The binder covered a largely hydrophobic surface of thiamine biosynthesis protein S from Chrysochromulina, formed by strands, a helix and adjoining loops. It was a nanobody, numbered here sequentially along its chain. No affinity was measured: all structures and binding outcomes are predictions.

Target sequence: MQKQLKILKINGFKCFFQEPFSVLELTNYMGFNKNVIVVDYNGYILEVTSWPKTFLKHNDCLEILSMAGGG

Starting nanobody: QVQLVESGGGLVQAGGSLRLSCAASGIFSNIKAIAWYRQDPGKQRALVARIKSDGSTNYDDSVKGRFTISRDNAKNTVHLQMNSLKPEDTAVYYCNAEFPRLLMEYWGQGTQVTVSS

Structure prediction before any mutation:
Amino acid sequence: MQKQLKILKINGFKCFFQEPFSVLELTNYMGFNKNVIVVDYNGYILEVTSWPKTFLKHNDCLEILSMAGGG
Amino acid sequence: QVQLVESGGGLVQAGGSLRLSCAASGIFSNIKAIAWYRQDPGKQRALVARIKSDGSTNYDDSVKGRFTISRDNAKNTVHLQMNSLKPEDTAVYYCNAEFPRLLMEYWGQGTQVTVSS
Repeated sequence: MQKQLKILKINGFKCFFQEPFSVLELTNYMGFNKNVIVVDYNGYILEVTSWPKTFLKHNDCLEILSMAGGG
Repeated sequence: QVQLVESGGGLVQAGGSLRLSCAASGIFSNIKAIAWYRQDPGKQRALVARIKSDGSTNYDDSVKGRFTISRDNAKNTVHLQMNSLKPEDTAVYYCNAEFPRLLMEYWGQGTQVTVSS
């Protein structure tokens, strides 16, 4: 079985993944505090209701931003 | 933006102790696993100790019984207590959040530990 390695940038850091991730799954998996973050997906803010149905693709860029201005 | 910051290194005599700290930024609410690695000059980074969110730990054989990894969830920090230090423990120590499904290219500056004989 052949699986393609995909590249994702999170806050400027290159990451590698194979298995599919939705934005919701990724934020849960990485342990982000969802109550205090905003997700910028490829240049625009992704509303929380869209996180479960937005699947990460090769070369996607995410910016995880704190609503409180950092911490 | 820095996600994890190492501190607590320094110069210590053999047989001494140091306590390293790894502070997570406020954007992390539940890190699944944090590990300490060390890098000897001219070598690759090697695992020292790991702690998972359920509290389970794993140690390299060379540090078992001397080093203790612990987690302070209230401060969102992980510590490495290093006792009975030896000159061969001299290295730069790095902490890293581990995500098996998502391999991240991030390493901080680390914290230098130097053990003199």

The nanobody's CDR3 loop lay against the target's F13 to F16 strand and helix residues L26, Y29 and M30, while CDR1 met the target loop at G31 and F32. Each round mutated the best design so far and was compared with it.

## Round 1

Three CDR3 mutations came together: F to I at position 99, P to Y at 100 and E to M at 105. F99 had rested against target Y29 and M30, P100 had grazed Y29, and E105 had touched target K14 and F16, hydrogen-bonding to the K14 backbone. The set was predicted to weaken binding greatly. No reliable pose emerged, leaving the cause unresolved.

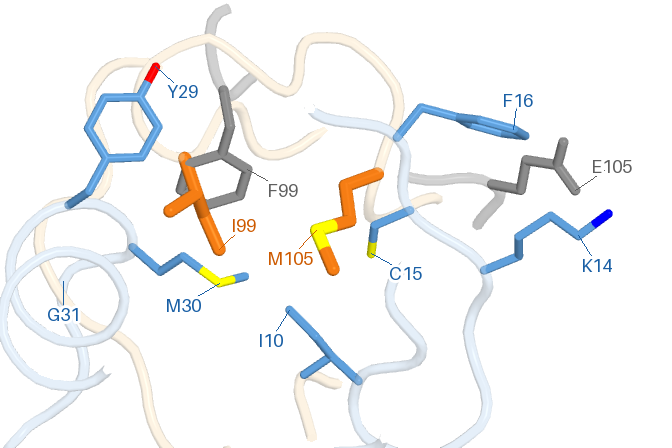
Mutations at 99 and 105, overlaid on the earlier pose near target K14, F16, Y29 and M30, with old side chains gray, new ones orange and target residues blue. Dashes in these pictures mark polar contacts in a single prediction; the description keeps to bonds found in a majority of the models.

## Round 2

The mutations were S to N at position 29, N to R at 30, L to S at 103 and M to L at 104. The first two sites had bordered target G31, L103 had backbone-bonded to target F16, and M104 had contacted target F13 and C15. The modelled interaction got much weaker, and no dependable placement was found.

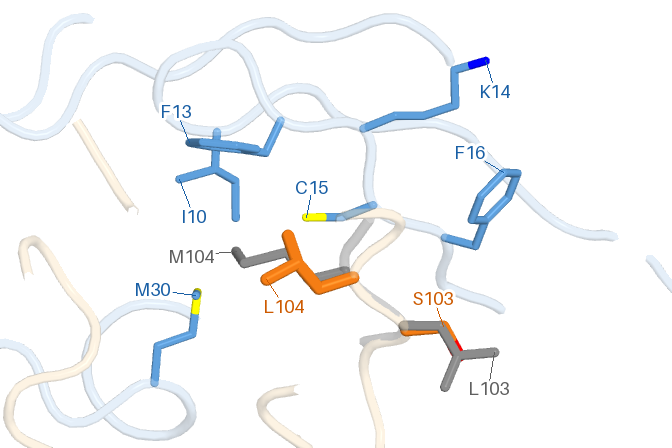
S103 and L104 near target F13, C15 and F16.

## Round 3

I to Y at position 27 accompanied S to L at 29 and R to K at 101. I27 had touched target F32, and S29 had brushed G31. R101 had lain against target F21 and Y29, hydrogen-bonding to P20 and Y29. Binding was predicted to be severely impaired. The pose was uncertain, though lysine may have lacked arginine's hydrogen-bonding reach.

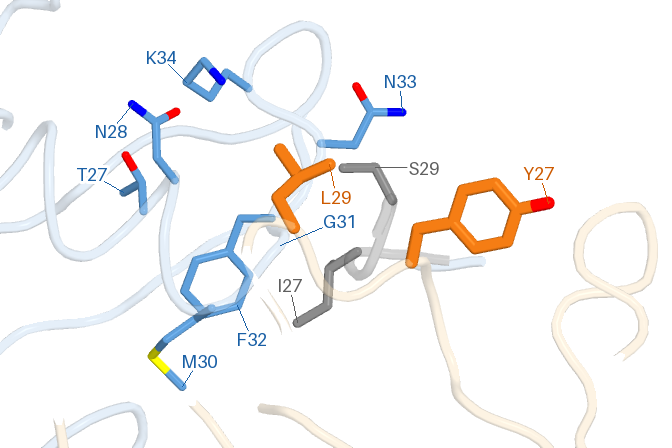
Y27 and L29, overlaid on the earlier pose near target G31, F32 and N33.

## Round 4

This round combined F to L at position 28, N to Y at 30 and L to A at 103. F28 had no consistent partner, N30 had touched target G31, and L103 had backbone-bonded to target F16. The mutations were predicted to weaken binding. The model could not place the variant reliably, so contacts offered no explanation.

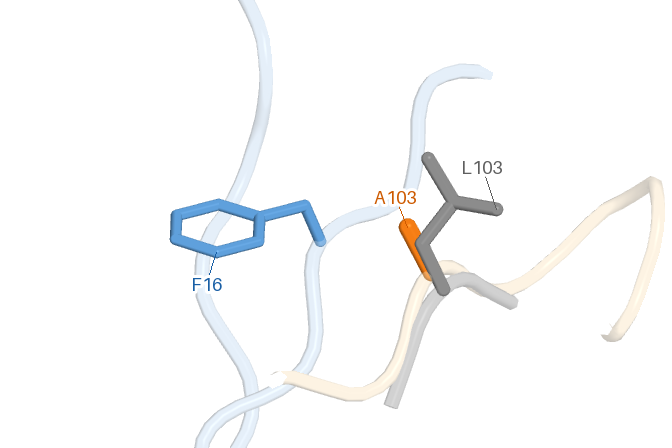
A103 near target F16.

## Round 5

The changes were I to F at position 27, F to Q at 28, F to V at 99 and M to Y at 104. F28 had lacked stable contacts, whereas I27 had met target F32, F99 target Y29 and M30, and M104 target F13 and C15. Predicted binding weakened sharply, with no trustworthy pose. Reshaping several hydrophobic contacts at once may have spoiled the fit.

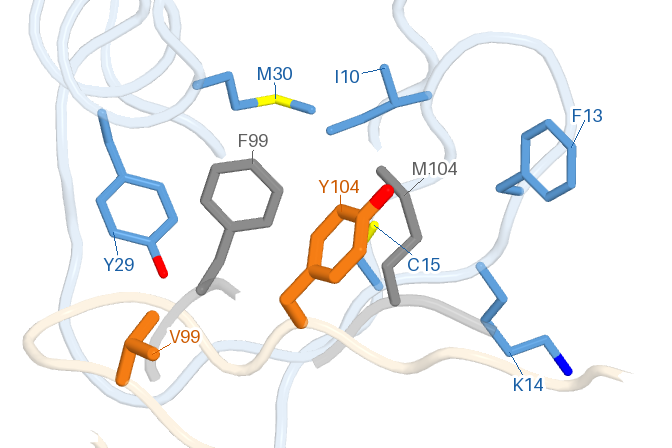
V99 and Y104 near target F13, C15, Y29 and M30.

## Round 6

F to W at position 99 enlarged the ring resting against target Y29 and M30. The modelled interaction was essentially unchanged, and the mutation was not kept. W99 retained both partners, and binder L102 additionally reached target I10. The site apparently accepted a larger aromatic without rewarding it.

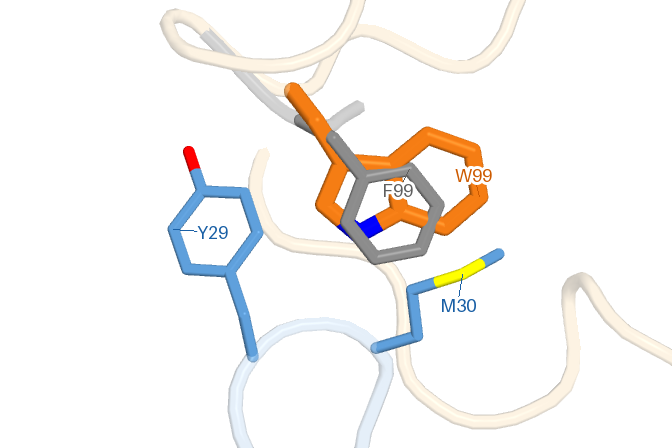
W99 beside target Y29 and M30.

## Round 7

S to R at position 29 joined R to G at 101, L to V at 102 and Y to F at 106. On the target, S29 had grazed G31, R101 had engaged P20, F21 and Y29, L102 had met C15, L26 and M30, and Y106 had touched F13. The combination was predicted to impair binding heavily. No pose was convincing; shortening two central side chains plausibly removed needed packing.

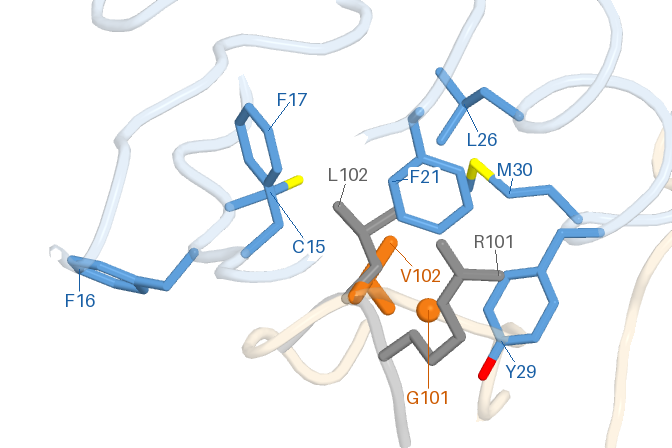
G101 and V102, overlaid on the earlier pose near target C15, F21, L26 and Y29.

## Round 8

F to Y at position 28 added a hydroxyl to a CDR1 ring with no consistent target contact. It was predicted to strengthen binding and was carried forward. Y28 now lay against target F32. Binder I27 reached target I37 and binder V2 met target N11 and F13, while binder E105 lost target F16. The more polar ring may have settled CDR1 in a position that allowed aromatic packing.

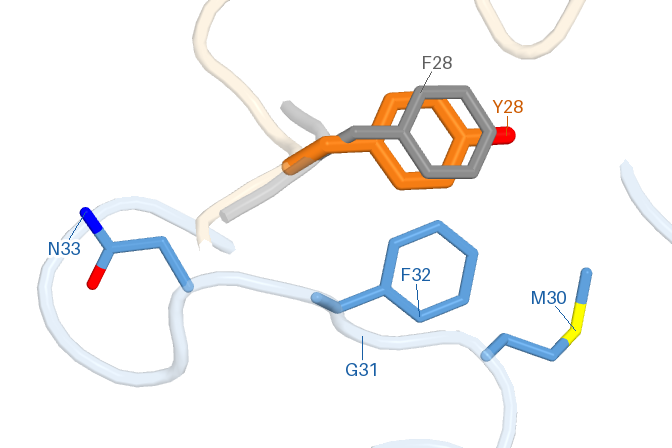
Y28 near target G31, F32 and N33.

## Round 9

Y to L at position 28 came with P to Y at 100, L to F at 102 and L to R at 103. On the target, Y28 had touched F32, P100 had skimmed Y29, L102 had met C15, L26 and M30, and L103 had backbone-bonded to F16. The modelled interaction became far weaker. No credible pose remained, although losing the ring at 28 or crowding CDR3 could have contributed.

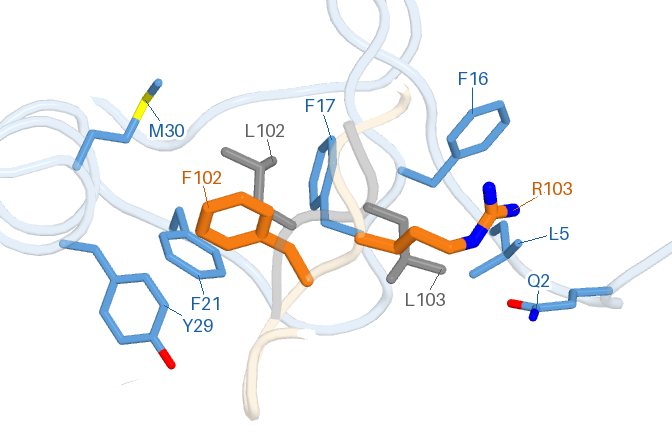
F102 and R103 near target F16, F21, Y29 and M30.

## Round 10

The mutations were S to T at position 29, F to L at 99, R to F at 101 and L to Y at 103. S29 had backbone-bonded to target G31 and touched N33, F99 and R101 had shared target Y29, and L103 had backbone-bonded to target F16. A large loss of binding was predicted. Placement was unreliable, but phenylalanine could not have supplied arginine's side-chain hydrogen bonds.

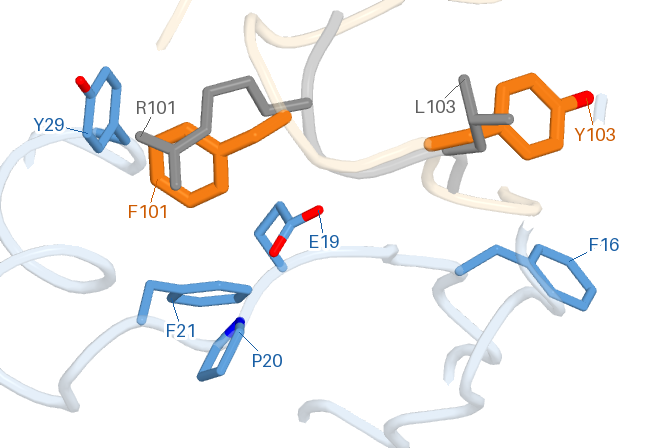
F101 and Y103 near target F16, P20, F21 and Y29.

## Round 11

I to L at position 31 was combined with F to S at 99 and R to K at 101. I31 had brushed target M30, F99 had covered target Y29 and M30, and R101 had hydrogen-bonded to target P20 and Y29. These changes were predicted to weaken binding greatly. L31 had no stable partner, S99 lost target M30, and K101 still touched target F21 and Y29 but made neither hydrogen bond. New contacts from binder Y28, L102 and E105 apparently did not compensate.

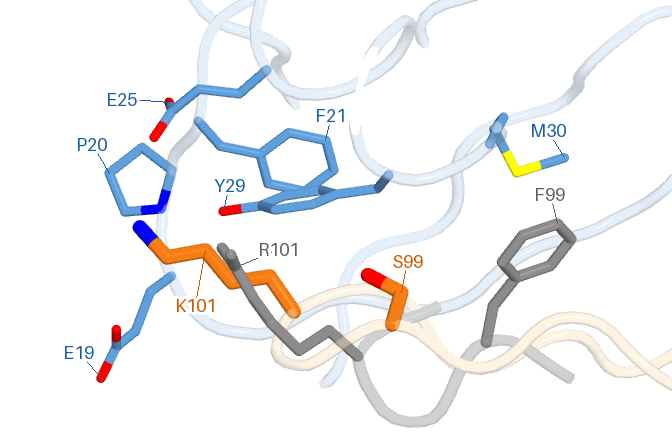
S99 and K101 near target P20, F21, Y29 and M30.

## Round 12

G to R at position 26 accompanied Y to N at 28 and F to V at 99. G26 had skirted target N33 and V36, Y28 had met target F32, and F99 had covered target Y29 and M30. The modelled interaction got much weaker. The pose was undetermined, so the loss of the aromatic rings was only a possible cause.

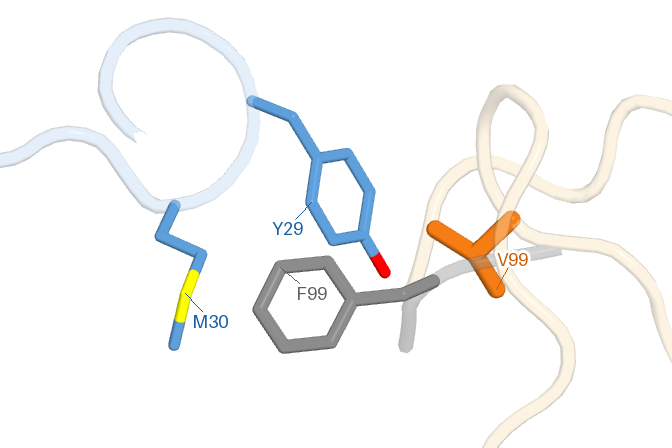
V99 near target Y29 and M30.

## Round 13

I to T at position 27 altered a residue that had touched target F32 and I37 and backbone-bonded to N33. Alone, it was predicted to impair binding severely. T27 kept the backbone bond and target I37 and touched target S66, but lost F32. The smaller, polar side chain probably filled this hydrophobic site poorly.

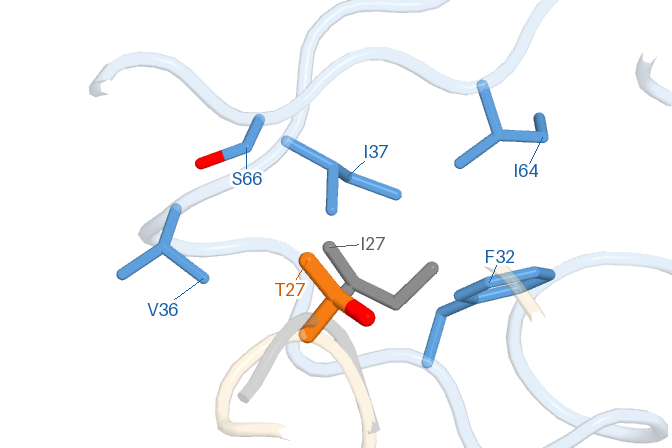
T27 near target F32, I37, I64 and S66.

## Round 14

Y to F at position 106 removed the hydroxyl from a ring lying against target F13. Predicted binding weakened sharply. F106 still met target F13 and binder R101 gained a salt bridge with target E19, while binder Q3 lost target F13. These small shifts did not readily explain so large a decline.

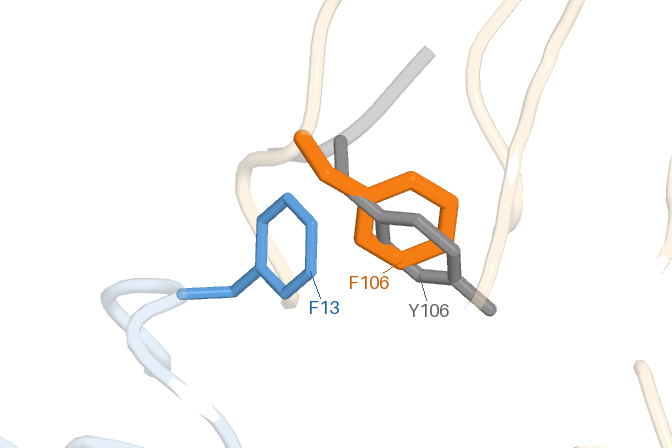
F106 beside target F13.

## Round 15

The changes were S to N at position 29, N to R at 30, L to I at 102 and M to L at 104. Both CDR1 residues had backbone-bonded to target G31. L102 had contacted target C15, L26 and M30, and M104 target I10, C15 and M30. The set was predicted to weaken binding greatly, and no reliable pose showed why.

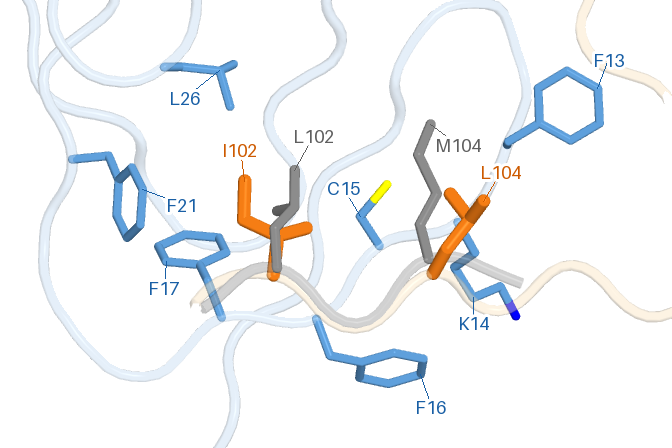
I102 and L104 near target C15, F16, F21 and L26.

## Round 16

Y to N at position 28 joined R to A at 101 and L to R at 102. On the target, Y28 had touched F32, R101 had engaged P20, F21 and Y29, and L102 had met C15, L26 and M30. The modelled interaction was far weaker, without a dependable pose. A charge at 102 probably suited its nonpolar surroundings badly, though it was not tested alone.

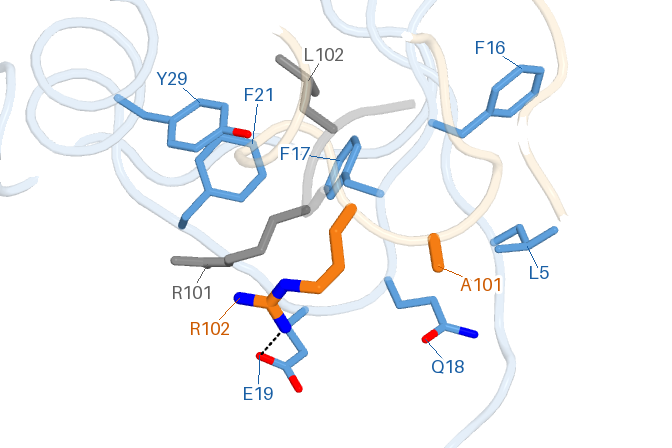
A101 and R102 near target F16, E19, F21 and Y29.

## Round 17

N to R at position 30 came with L to N at 103 and M to L at 104. N30 and L103 had backbone-bonded to target G31 and F16, respectively, and M104 had touched target I10, C15 and M30. Together they were predicted to improve binding, and all were kept.

R30 preserved its backbone bond, N103 rested against target F16, and L104 retained target C15. Binder L102 took over the F16 backbone bond and reached target F21, and binder I27 gained target I64. Binder V2 lost its contacts, and R101 its bond to target P20. CDR3 may have reseated more favorably, but no single mutation could be credited. R30 and L104 had also appeared in rounds 2 and 15, both times with N29, casting suspicion on that substitution.

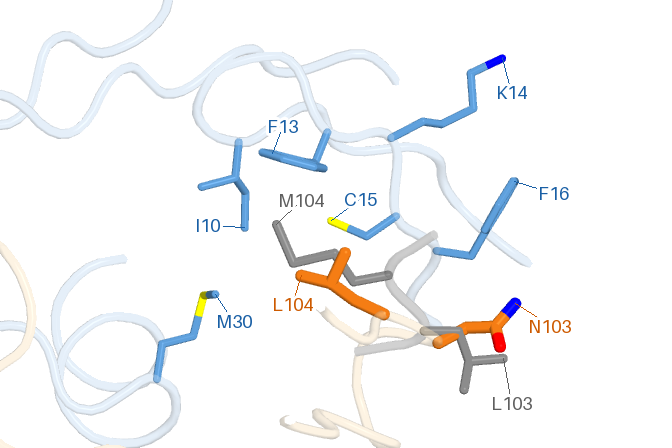
N103 and L104 near target C15, F16 and M30.

## Round 18

The mutations were A to E at position 33, D to S at 54, L to I at 102 and Y to F at 106. The first two sites had no consistent contacts. L102 had backbone-bonded to target F16 and touched F21, L26, Y29 and M30, while Y106 had met target F13 and M30. The modelled interaction got stronger, and the set was retained.

E33 and S54 made no stable contacts, and F106 kept its partners. I102 held the backbone bond and exchanged target Y29 for C15, while binder I27 lost target S66. Isoleucine's branching may have suited the reseated loop, but the gain could not be assigned. Given round 14, the effect of F106 apparently depended on the accompanying sequence.

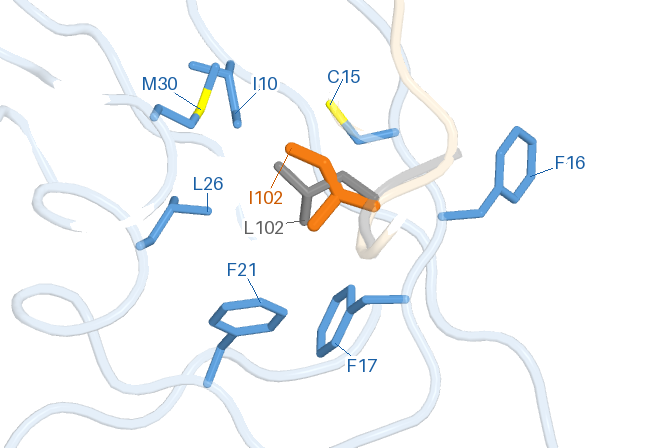
I102 near target C15, F16, F21, L26 and M30.

## What the predictions favored

The best design combined the mutations from rounds 8, 17 and 18. It had a confidently modelled interface and was predicted to bind far more strongly than the starting nanobody.

Final nanobody: QVQLVESGGGLVQAGGSLRLSCAASGIYSRIKEIAWYRQDPGKQRALVARIKSSGSTNYDDSVKGRFTISRDNAKNTVHLQMNSLKPEDTAVYYCNAEFPRINLEFWGQGTQVTVSS

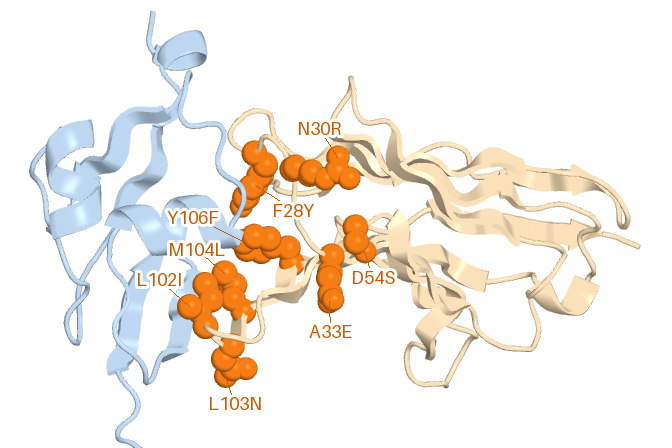
The final complex, with the target pale blue, the binder pale orange and side chains that differ from the start shown as orange spheres.

In CDR1, the predictions favored hydrophobic isoleucine at 27 against target F32 and I37, and tyrosine at 28 against F32. Single mutations supported both preferences. Backbone bonds from binder positions 27, 29 and 30 secured the target's G31 to N33 loop, and every variant replacing binder S29 fared much worse, though always with other mutations.

In CDR3, they favored an aromatic at 99 over target Y29 and M30, and arginine at 101, which lay against target F21 and Y29 and finally formed a salt bridge with E19. Leucine or isoleucine at 102 filled the hydrophobic patch around target C15, F21, L26 and M30. Position 103 accepted polar asparagine beside target F16, while leucine at 104 and an aromatic at 106 covered target C15 and F13, respectively.

The predictions argued against threonine at 27 and, less directly, against losing the rings at 28 or 99, replacing R101, or putting charge or extra bulk at 102. Even removing the hydroxyl at 106 was tolerated only in combination with other mutations.